Mutating a nanobody against a UrcA family protein

The target is a UrcA family protein from Alphaproteobacteria.

Target sequence: MLVAAAVATSAVETWTAGDDGLTQRFAEDLRLATAAMTGPPLRATIAQIEPTSGGKWITTVTFRRAGRDIYVARCTRKERDLPQCAQRAAAAAERLLRKVR

Starting nanobody, numbered sequentially along the chain: QVQLQESGGGLVQAGGSLRLSCAASGRTDELSVMGWFRQAPGKEREFVATIESNDSMEYYTDSVKGRFTISRDNAKNTVYLQMNSLKPDDTAVYYCAAKERYNGGDFEADGMDYWGQGTQVTVSS

Computed backbone of the complex, before any changes:
């Protein structure tokens, strides 16, 4: 029985500016983490993930509603820990959806 | 308990910079988030920026994107807000805030456990 096919639409629409594997994997992680969220549309735009000195990477997610940027989440972690950044960005999206009133 | 002490506010011309500091004292080992809110005259207190205690996640309101940077010195239990390219619209009392427990970024004033007294930032045109 395929339950995952029943989730056709998320309130969070994820976009990415980068076509590299790291950024695309982060986008997939964010889409999965937000797949069940409901509410008015929220666009999450992911900048191409950038390296830093010191062996870490910066993820930047800009959340937009009705064409306006409303929040920016930045996360700096080692590559193996970037999935934690996606989970934290998903938590931010959930809180933004709750603040629609 | 935790006490928060802001410093670094003042008067600056548009385009200028200020650096706010917030030193935390007391039982700071349980703080998970520290950050900044601001309140302009006649407006509600609004979120500006927060940083998680593990240094991995920074959250900013859109209007300060690219201009403000939050950072943390864990050895001093101090959080900083570097404010560049200041605009008259940034004029407000800036409050340091902190939260003991979280499960992600927290953008609501009602969710904060501790507050500082506020420091005035005035940006003249």
């Amino acid at each position: 029985m395929l339950v995952a096919a029943a989730v056709a639409t998320s309130a969070v629409e994820t976009w990415t500016a980068g076509d590299d594997g790291l950024t695309q994997r982060f986008a997939e992680d964010l889409r999965l983490a937000t797949a069940a969220m409901t509410g008015p549309p929220l666009r999450a735009t992911i900048a191409q993930i950038e390296p830093t000195s010191g062996g870490k990477w910066i993820t930047t997610v800009t959340f937009r509603r009705a064409g306006r940027d409303i929040y920016v989440a930045r996360c700096t972690r080692k590559e193996r820990d970037l999935p934690q950044c996606a989970q934290r960005a998903a938590a931010a999206a959930e809180r933004l959806l709750r603040k629609v009133r | 308990q935790v006490q928060l002490q802001e410093s670094g506010g003042g008067l600056v011309q548009a385009g200028g910079s200020l650096r706010l500091s917030c030193a935390a004292s007391g039982r700071t080992d349980e703080l998970s988030v520290m950050g900044w809110f601001r309140q302009a005259p006649g407006k509600e207190r609004e979120f500006v920026a927060t940083i998680e205690s593990n240094d991995s996640m920074e959250y900013y309101t859109d209007s300060v994107k690219g201009r403000f940077t939050i950072s943390r010195d864990n050895a001093k239990n101090t959080v900083y807000l570097q404010m560049n390219s200041l605009k008259p619209d940034d004029t407000a009392v800036y409050y340091c805030a902190a939260k003991e427990r979280y499960n992600g970024g927290d953008f609501e004033a009602d969710g904060m456990d501790y507050w500082g007294q506020g420091t005035q930032v005035t940006v003249s045109s």

All structures and effects described here are computed, not measured in an experiment.

The first step makes Y102K, N103G and F107H in the nanobody's CDR3. Tyr102 grazes target Arg88, Asn103 has no lasting contact, and Phe107 rests against target Tyr71, Ala92, Arg95 and Leu96. How does this variant bind compared with the starting design?

It is predicted to bind more weakly, so the start remains the running best. No reliable complex emerges. The smaller, more polar histidine may suit this largely hydrophobic patch less well, but the three mutations cannot be separated.

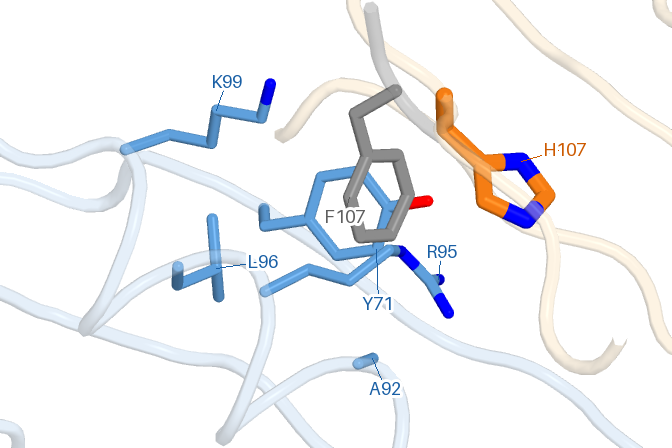
F107H near target Tyr71, Ala92 and Leu96, with the old side chain gray, the new one orange and target residues blue. In every panel, a dashed line is a polar contact in that particular model; the text goes by what most predictions agree on, which may be fewer bonds.

Next come S56G and E58W in CDR2, with Y102R. Ser56 skims target residues 74 to 77, Glu58 holds target Arg74 through a backbone hydrogen bond and a salt bridge, and Tyr102 grazes target Arg88. Is this a gain or a loss for binding?

Seemingly a loss, by the prediction, and it is dropped. The variant finds no dependable placement, perhaps partly because tryptophan cannot replace the charge pairing with Arg74.

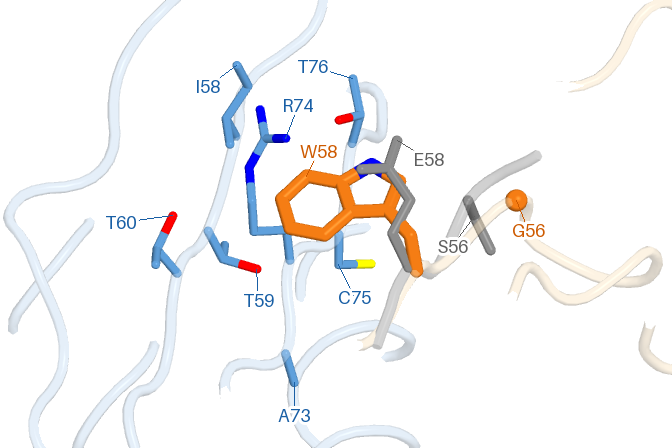
E58W and S56G, overlaid on the earlier pose, beside target Arg74, Cys75 and Thr76.

Now K99G joins Y102K and N103G in CDR3. Of the three old residues, only Tyr102 reaches the target, lightly, at Arg88. What is the effect on binding?

Favourable: predicted binding improves, and all three mutations enter the running best. Gly103 brushes target Arg88, while Gly99 and Lys102 have no stable partner. The contacts do not explain the gain, though the glycines may let the loop settle differently.

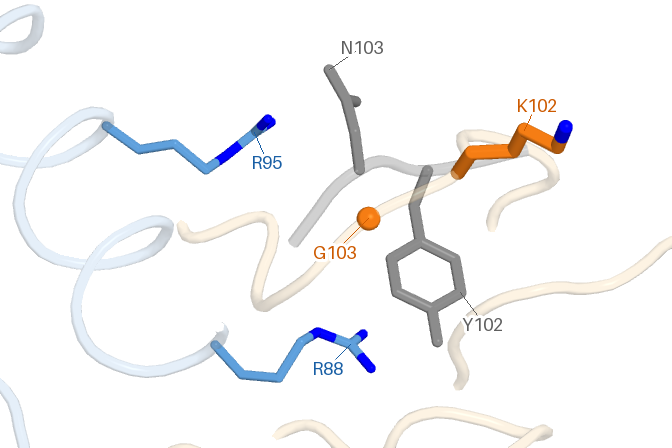
Y102K and N103G with target Arg88 and Arg95.

F107H is then made alone, where Phe107 lies against target Tyr71 on a strand and Ala92 and Leu96 on a helix. How does the variant compare with the running best?

It is predicted to bind far more weakly, and Phe107 stays. No convincing complex forms, which suggests that this design depends on a hydrophobic ring between strand and helix.

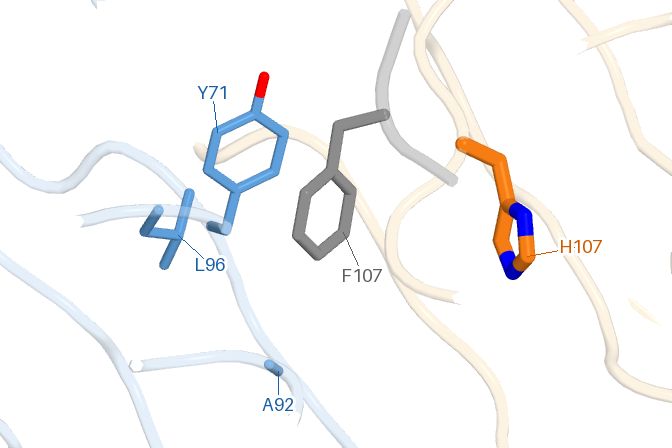
F107H, overlaid on the earlier pose, with target Tyr71, Ala92 and Leu96.

D106P changes the neighbouring CDR3 residue, an aspartate that only just reaches target Arg95. Would you expect a gain or a loss?

A large predicted gain, and Pro106 is carried forward. The proline presses against Arg95, and nanobody Tyr59 picks up contact with target Ala92. Proline probably stiffens the loop beside Phe107 while offering a nonpolar surface to the arginine's long side chain.

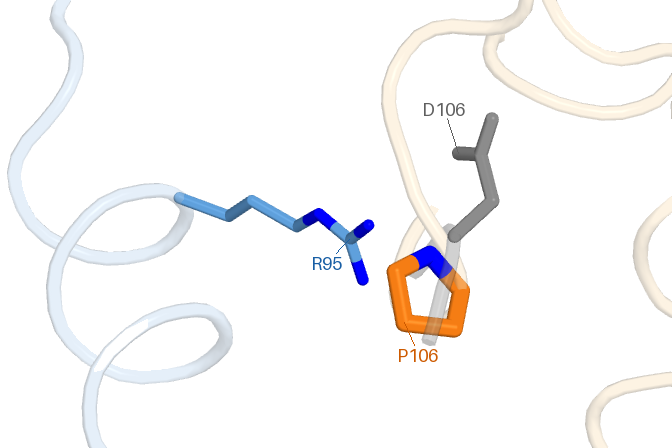
D106P beside target Arg95.

The next step combines E58V, F107K, E108Y and D110W. Glu58 pairs with target Arg74; in CDR3, Phe107 covers the hydrophobic patch, Glu108 forms a salt bridge with target Arg101, and Asp110 has no regular partner. How would you characterise the effect?

Strongly unfavourable: modelled binding suffers, and the set is discarded. The complex is uncertain, but removing two salt bridges and putting a charge on a hydrophobic patch could each contribute.

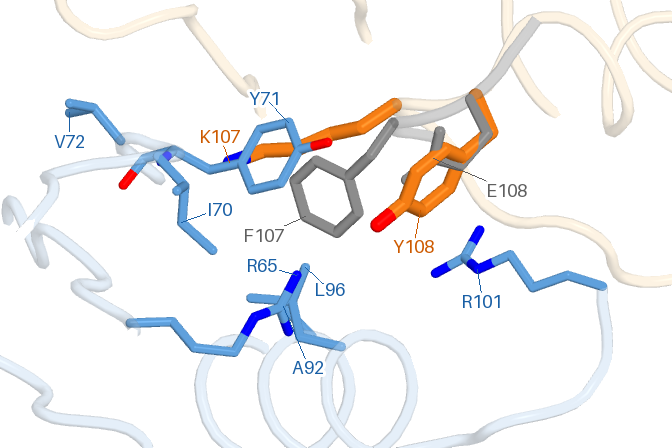
E108Y and F107K, overlaid on the earlier pose, near target Tyr71, Leu96 and Arg101.

S56D places an acid in CDR2, where Ser56 lightly touches target Arg74 and Arg77. How does this variant bind relative to the running best?

More weakly, the prediction says, so Ser56 is kept. Aspartate still only skims both arginines and forms no salt bridge. A nearby opposite charge apparently does not help without the geometry to pair with it.

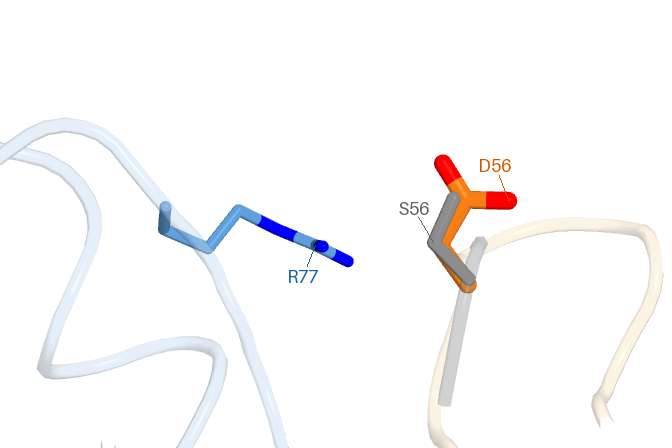
S56D beside target Arg77.

G104P replaces a CDR3 glycine that has no consistent target contact. Is it a gain or a loss?

A computed loss, and Gly104 remains. Pro104 meets target Ala91, but nanobody Tyr59 loses its contact with target Ala92. Restricting the backbone here may shift the nanobody against the helix, at a cost greater than the new contact repays.

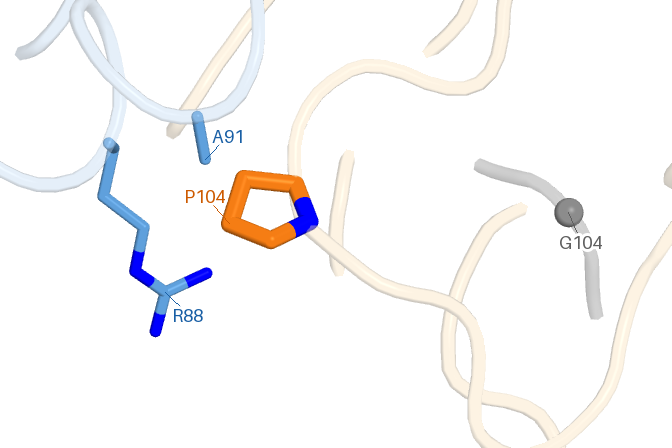
G104P near target Arg88 and Ala91, with the earlier nanobody overlaid on the new pose.

Consider D55L, E58R, F107L and E108Y together. In CDR2, Asp55 has a backbone hydrogen bond to target Arg77 and lies against target Arg88, forming a salt bridge. Glu58 and Glu108 pair with target Arg74 and Arg101, and Phe107 covers the hydrophobic patch. What happens to binding?

It is predicted to suffer badly, and none of these is kept. No trustworthy arrangement is found. Removing three acids that face arginines is a plausible cause, and nanobody Arg58 may add repulsion.

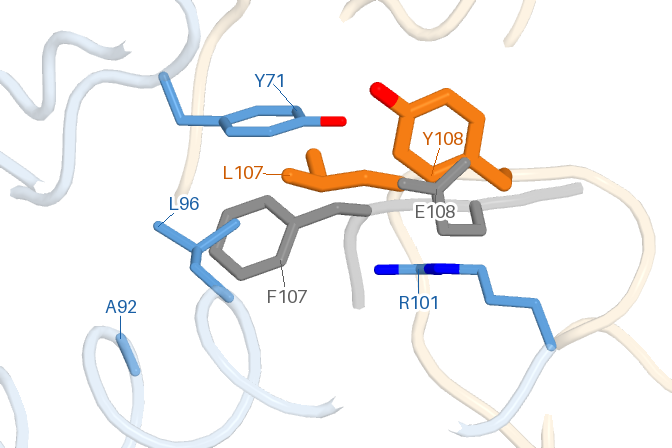
E108Y and F107L, overlaid on the earlier pose, with target Tyr71, Ala92, Leu96 and Arg101.

Another step makes D55N, Y59A, P106R and F107I. Asp55 engages target Arg77 and Arg88, Tyr59 in CDR2 covers target Ala73 and Ala92, Pro106 leans on target Arg95, and Phe107 occupies its patch. How does this variant bind compared with the running best?

Far more weakly in the prediction, so it is set aside. With no clear complex, the cause is an inference: Asn55 lacks the charge, two aromatic rings vanish, and Arg106 would face another arginine.

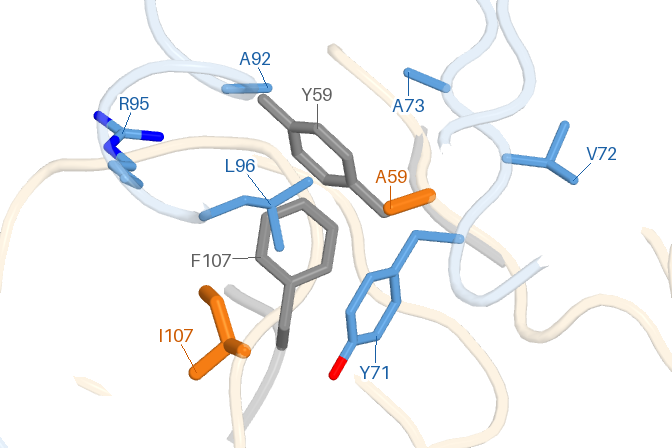
F107I and Y59A, overlaid on the earlier pose, near target Tyr71, Ala73 and Ala92.

E52K, M57L, Y59F and D110W follow. In CDR2, Glu52 forms a salt bridge with target Arg88, Met57 nestles among target Ala73, Cys75, Arg88 and Ala89, and Tyr59 covers target Ala73 and Ala92. Asp110 has no lasting contact. Is this a gain or a loss, in your view?

Seemingly a heavy loss, as computed, and the running best stands. The variant has no settled position. Reversing the charge opposite Arg88 is the likeliest cause, although the other mutations may share the blame.

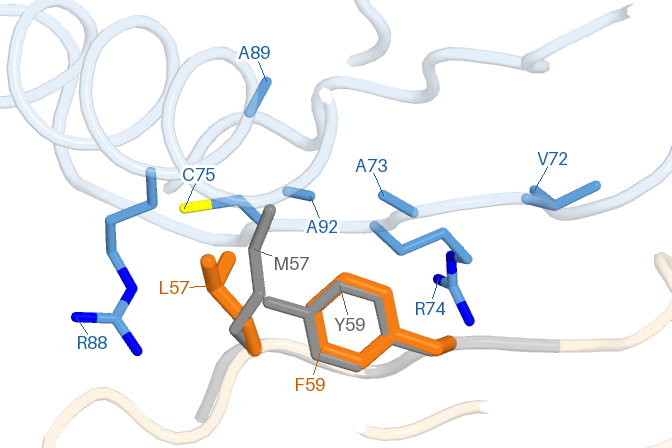
M57L and Y59F, overlaid on the earlier pose, near target Ala73, Cys75, Arg88 and Ala92.

Now take D55K, Y59L, F107Y and E108A. Asp55 and Glu108 pair with target Arg88 and Arg101, while the rings of Tyr59 and Phe107 both meet target Ala92. What is the effect on binding?

Very unfavourable: expected binding falls sharply, and the variant is dropped. Its contacts cannot be assigned with confidence. Lys55 may repel Arg88, and Ala108 cannot keep a salt bridge.

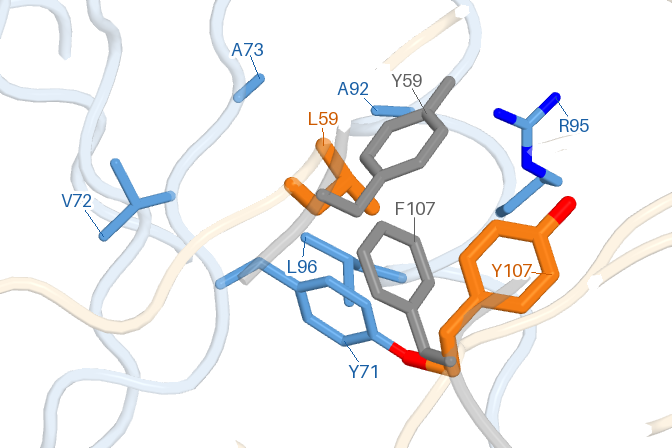
F107Y and Y59L with target Tyr71, Ala73, Ala92 and Leu96.

M57I, E58W and Y59I alter a CDR2 stretch that runs along target Ala73, Arg74 and Cys75, and F107H alters the ring on the hydrophobic patch. How does the combination bind beside the running best?

It is modelled as binding much more weakly and is not retained. No reliable complex results. Isoleucines, which branch close to the backbone, may fit poorly along the target strand, and Glu58's charge is lost too.

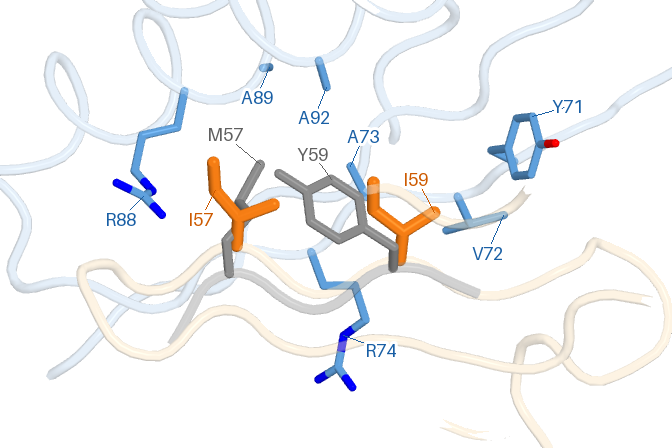
M57I and Y59I, overlaid on the earlier pose, near target Ala73, Arg88 and Ala92.

The next mutations are S56Y, Y59R and F107L. Ser56 skims target Arg74 and Arg77, Tyr59 covers target Ala73 and Ala92, and Phe107 meets target Tyr71, Ala92 and Leu96. Do they bring a gain or a loss?

A large predicted loss, leaving the running best unchanged. The placement is uncertain, but Arg59 would bring a positive charge to a nonpolar spot flanked by target arginines, which is probably costly.

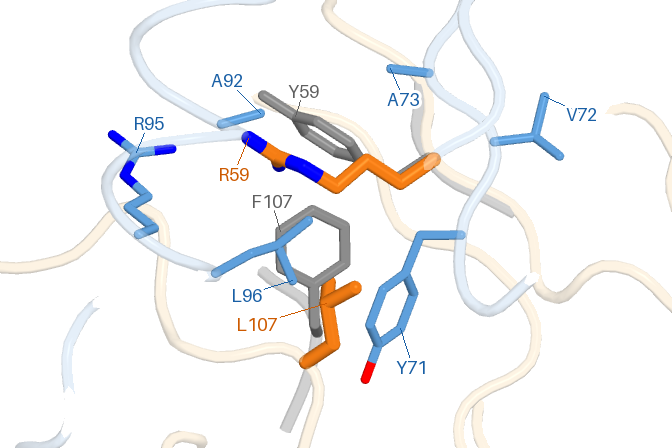
F107L and Y59R, overlaid on the earlier pose, near target Tyr71, Ala73, Ala92 and Arg95.

E108L alone replaces the CDR3 glutamate that pairs with target Arg101. How would you characterise its effect?

Unfavourable: predicted binding suffers greatly, and Glu108 stays. Leucine rests against target Lys99, but the salt bridge is gone and nanobody Tyr59 leaves target Ala92. The acid seems to help position the nanobody in a way that leucine's nonpolar contact does not.

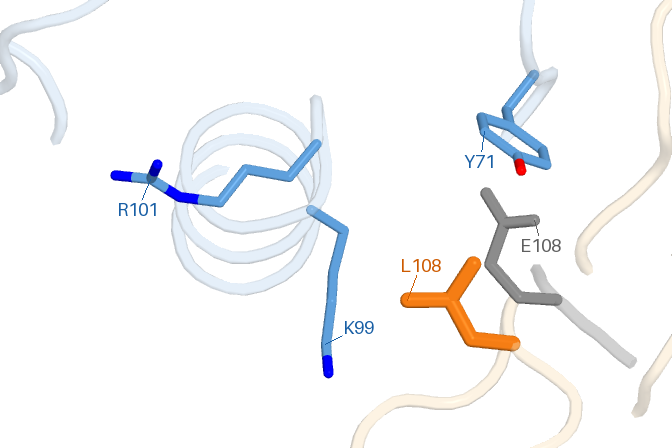
E108L with target Tyr71, Lys99 and Arg101.

E52W puts a large aromatic residue in place of the CDR2 glutamate paired with target Arg88. How does this variant bind compared with the running best?

It is expected to bind far more weakly, so Glu52 is retained. No credible complex appears. This single mutation shows that the position is sensitive, though lost charge and added bulk could each be responsible.

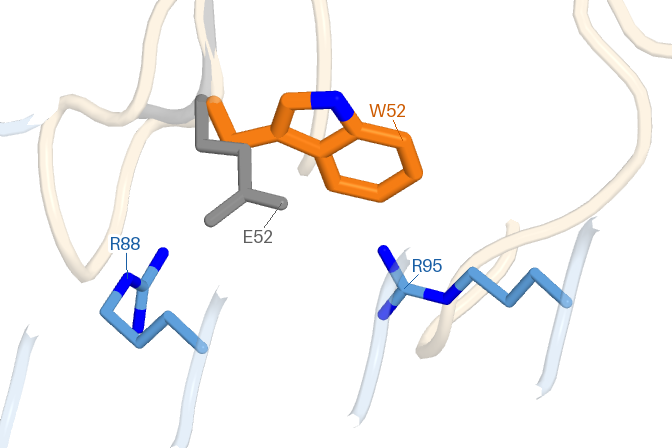
E52W, overlaid on the earlier pose, with target Arg88 and Arg95.

N54D is combined with F107H and E108L. Asn54 in CDR2 has no stable contact, Phe107 covers the hydrophobic patch, and Glu108 pairs with target Arg101. Would you call this a gain or a loss?

A steep loss in the prediction, and it is discarded. The variant has no dependable placement. F107H and E108L were each harmful alone, and N54D evidently does not compensate for the pair.

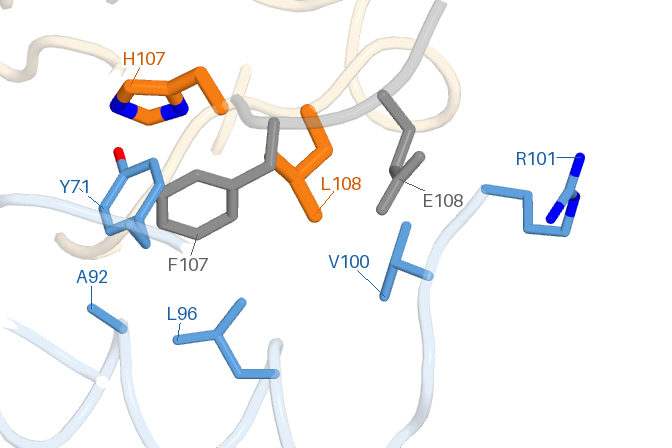
E108L and F107H near target Tyr71, Leu96 and Arg101.

N54D and F107H now come with D29S and V33L in CDR1. Asp29, Val33 and Asn54 have no lasting target contacts, while Phe107 meets target Tyr71, Ala92 and Leu96. What is the effect on binding?

Favourable: predicted binding improves, and all four mutations are kept. Asp54 forms a salt bridge with target Arg88, to which nanobody Ser56 now hydrogen-bonds. His107 lies against target Ile70 and Tyr71, and nanobody Tyr59 and Pro106 also gather on Tyr71. Framework Phe47 loses that contact, and Tyr59 leaves target Ala92. A firmer hold on Arg88 may support a rearranged interface that accommodates histidine. Ser29 and Leu33 make no steady contact but could act indirectly, so no single mutation earns the credit.

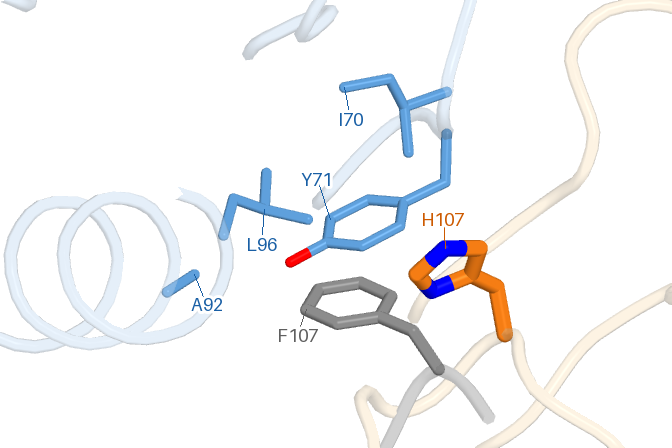
F107H with target Ile70, Tyr71, Ala92 and Leu96.

This design is the best overall and is predicted to bind far better than the start, with a confidently modelled interface. It carries D29S, V33L, N54D, K99G, Y102K, N103G, D106P and F107H.

Final sequence: QVQLQESGGGLVQAGGSLRLSCAASGRTSELSLMGWFRQAPGKEREFVATIESDDSMEYYTDSVKGRFTISRDNAKNTVYLQMNSLKPDDTAVYYCAAGERKGGGPHEADGMDYWGQGTQVTVSS

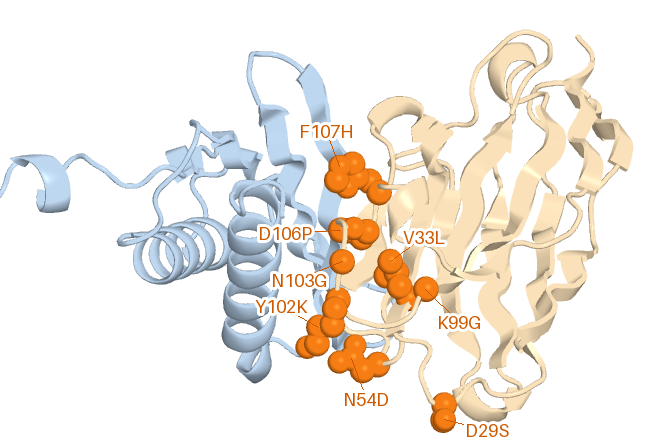
The whole final complex, with the target pale blue, the nanobody pale orange and side chains that differ from the start as orange spheres.

The predictions favour a binder that meets this target's arginines with well-placed acids: Glu52 and Asp54 at target Arg88, supported by Ser56, and Glu58 at target Arg74. They also favour keeping Glu108 over leucine, although its salt bridge is not among the final design's main contacts. Along the target strand, nanobody Glu58 and Tyr60 make backbone hydrogen bonds to Arg74 and Val72, while the flexible, nonpolar Met57 and aromatic Tyr59 cover target Ala73.

In CDR3, the predictions favour proline at 106 and a ring at 107 against target Tyr71, with histidine succeeding only alongside the other mutations of the last step. They argue against aspartate at 56, proline at 104, tryptophan at 52, and combinations that strip away paired acids or put positive charges on the target's nonpolar patches.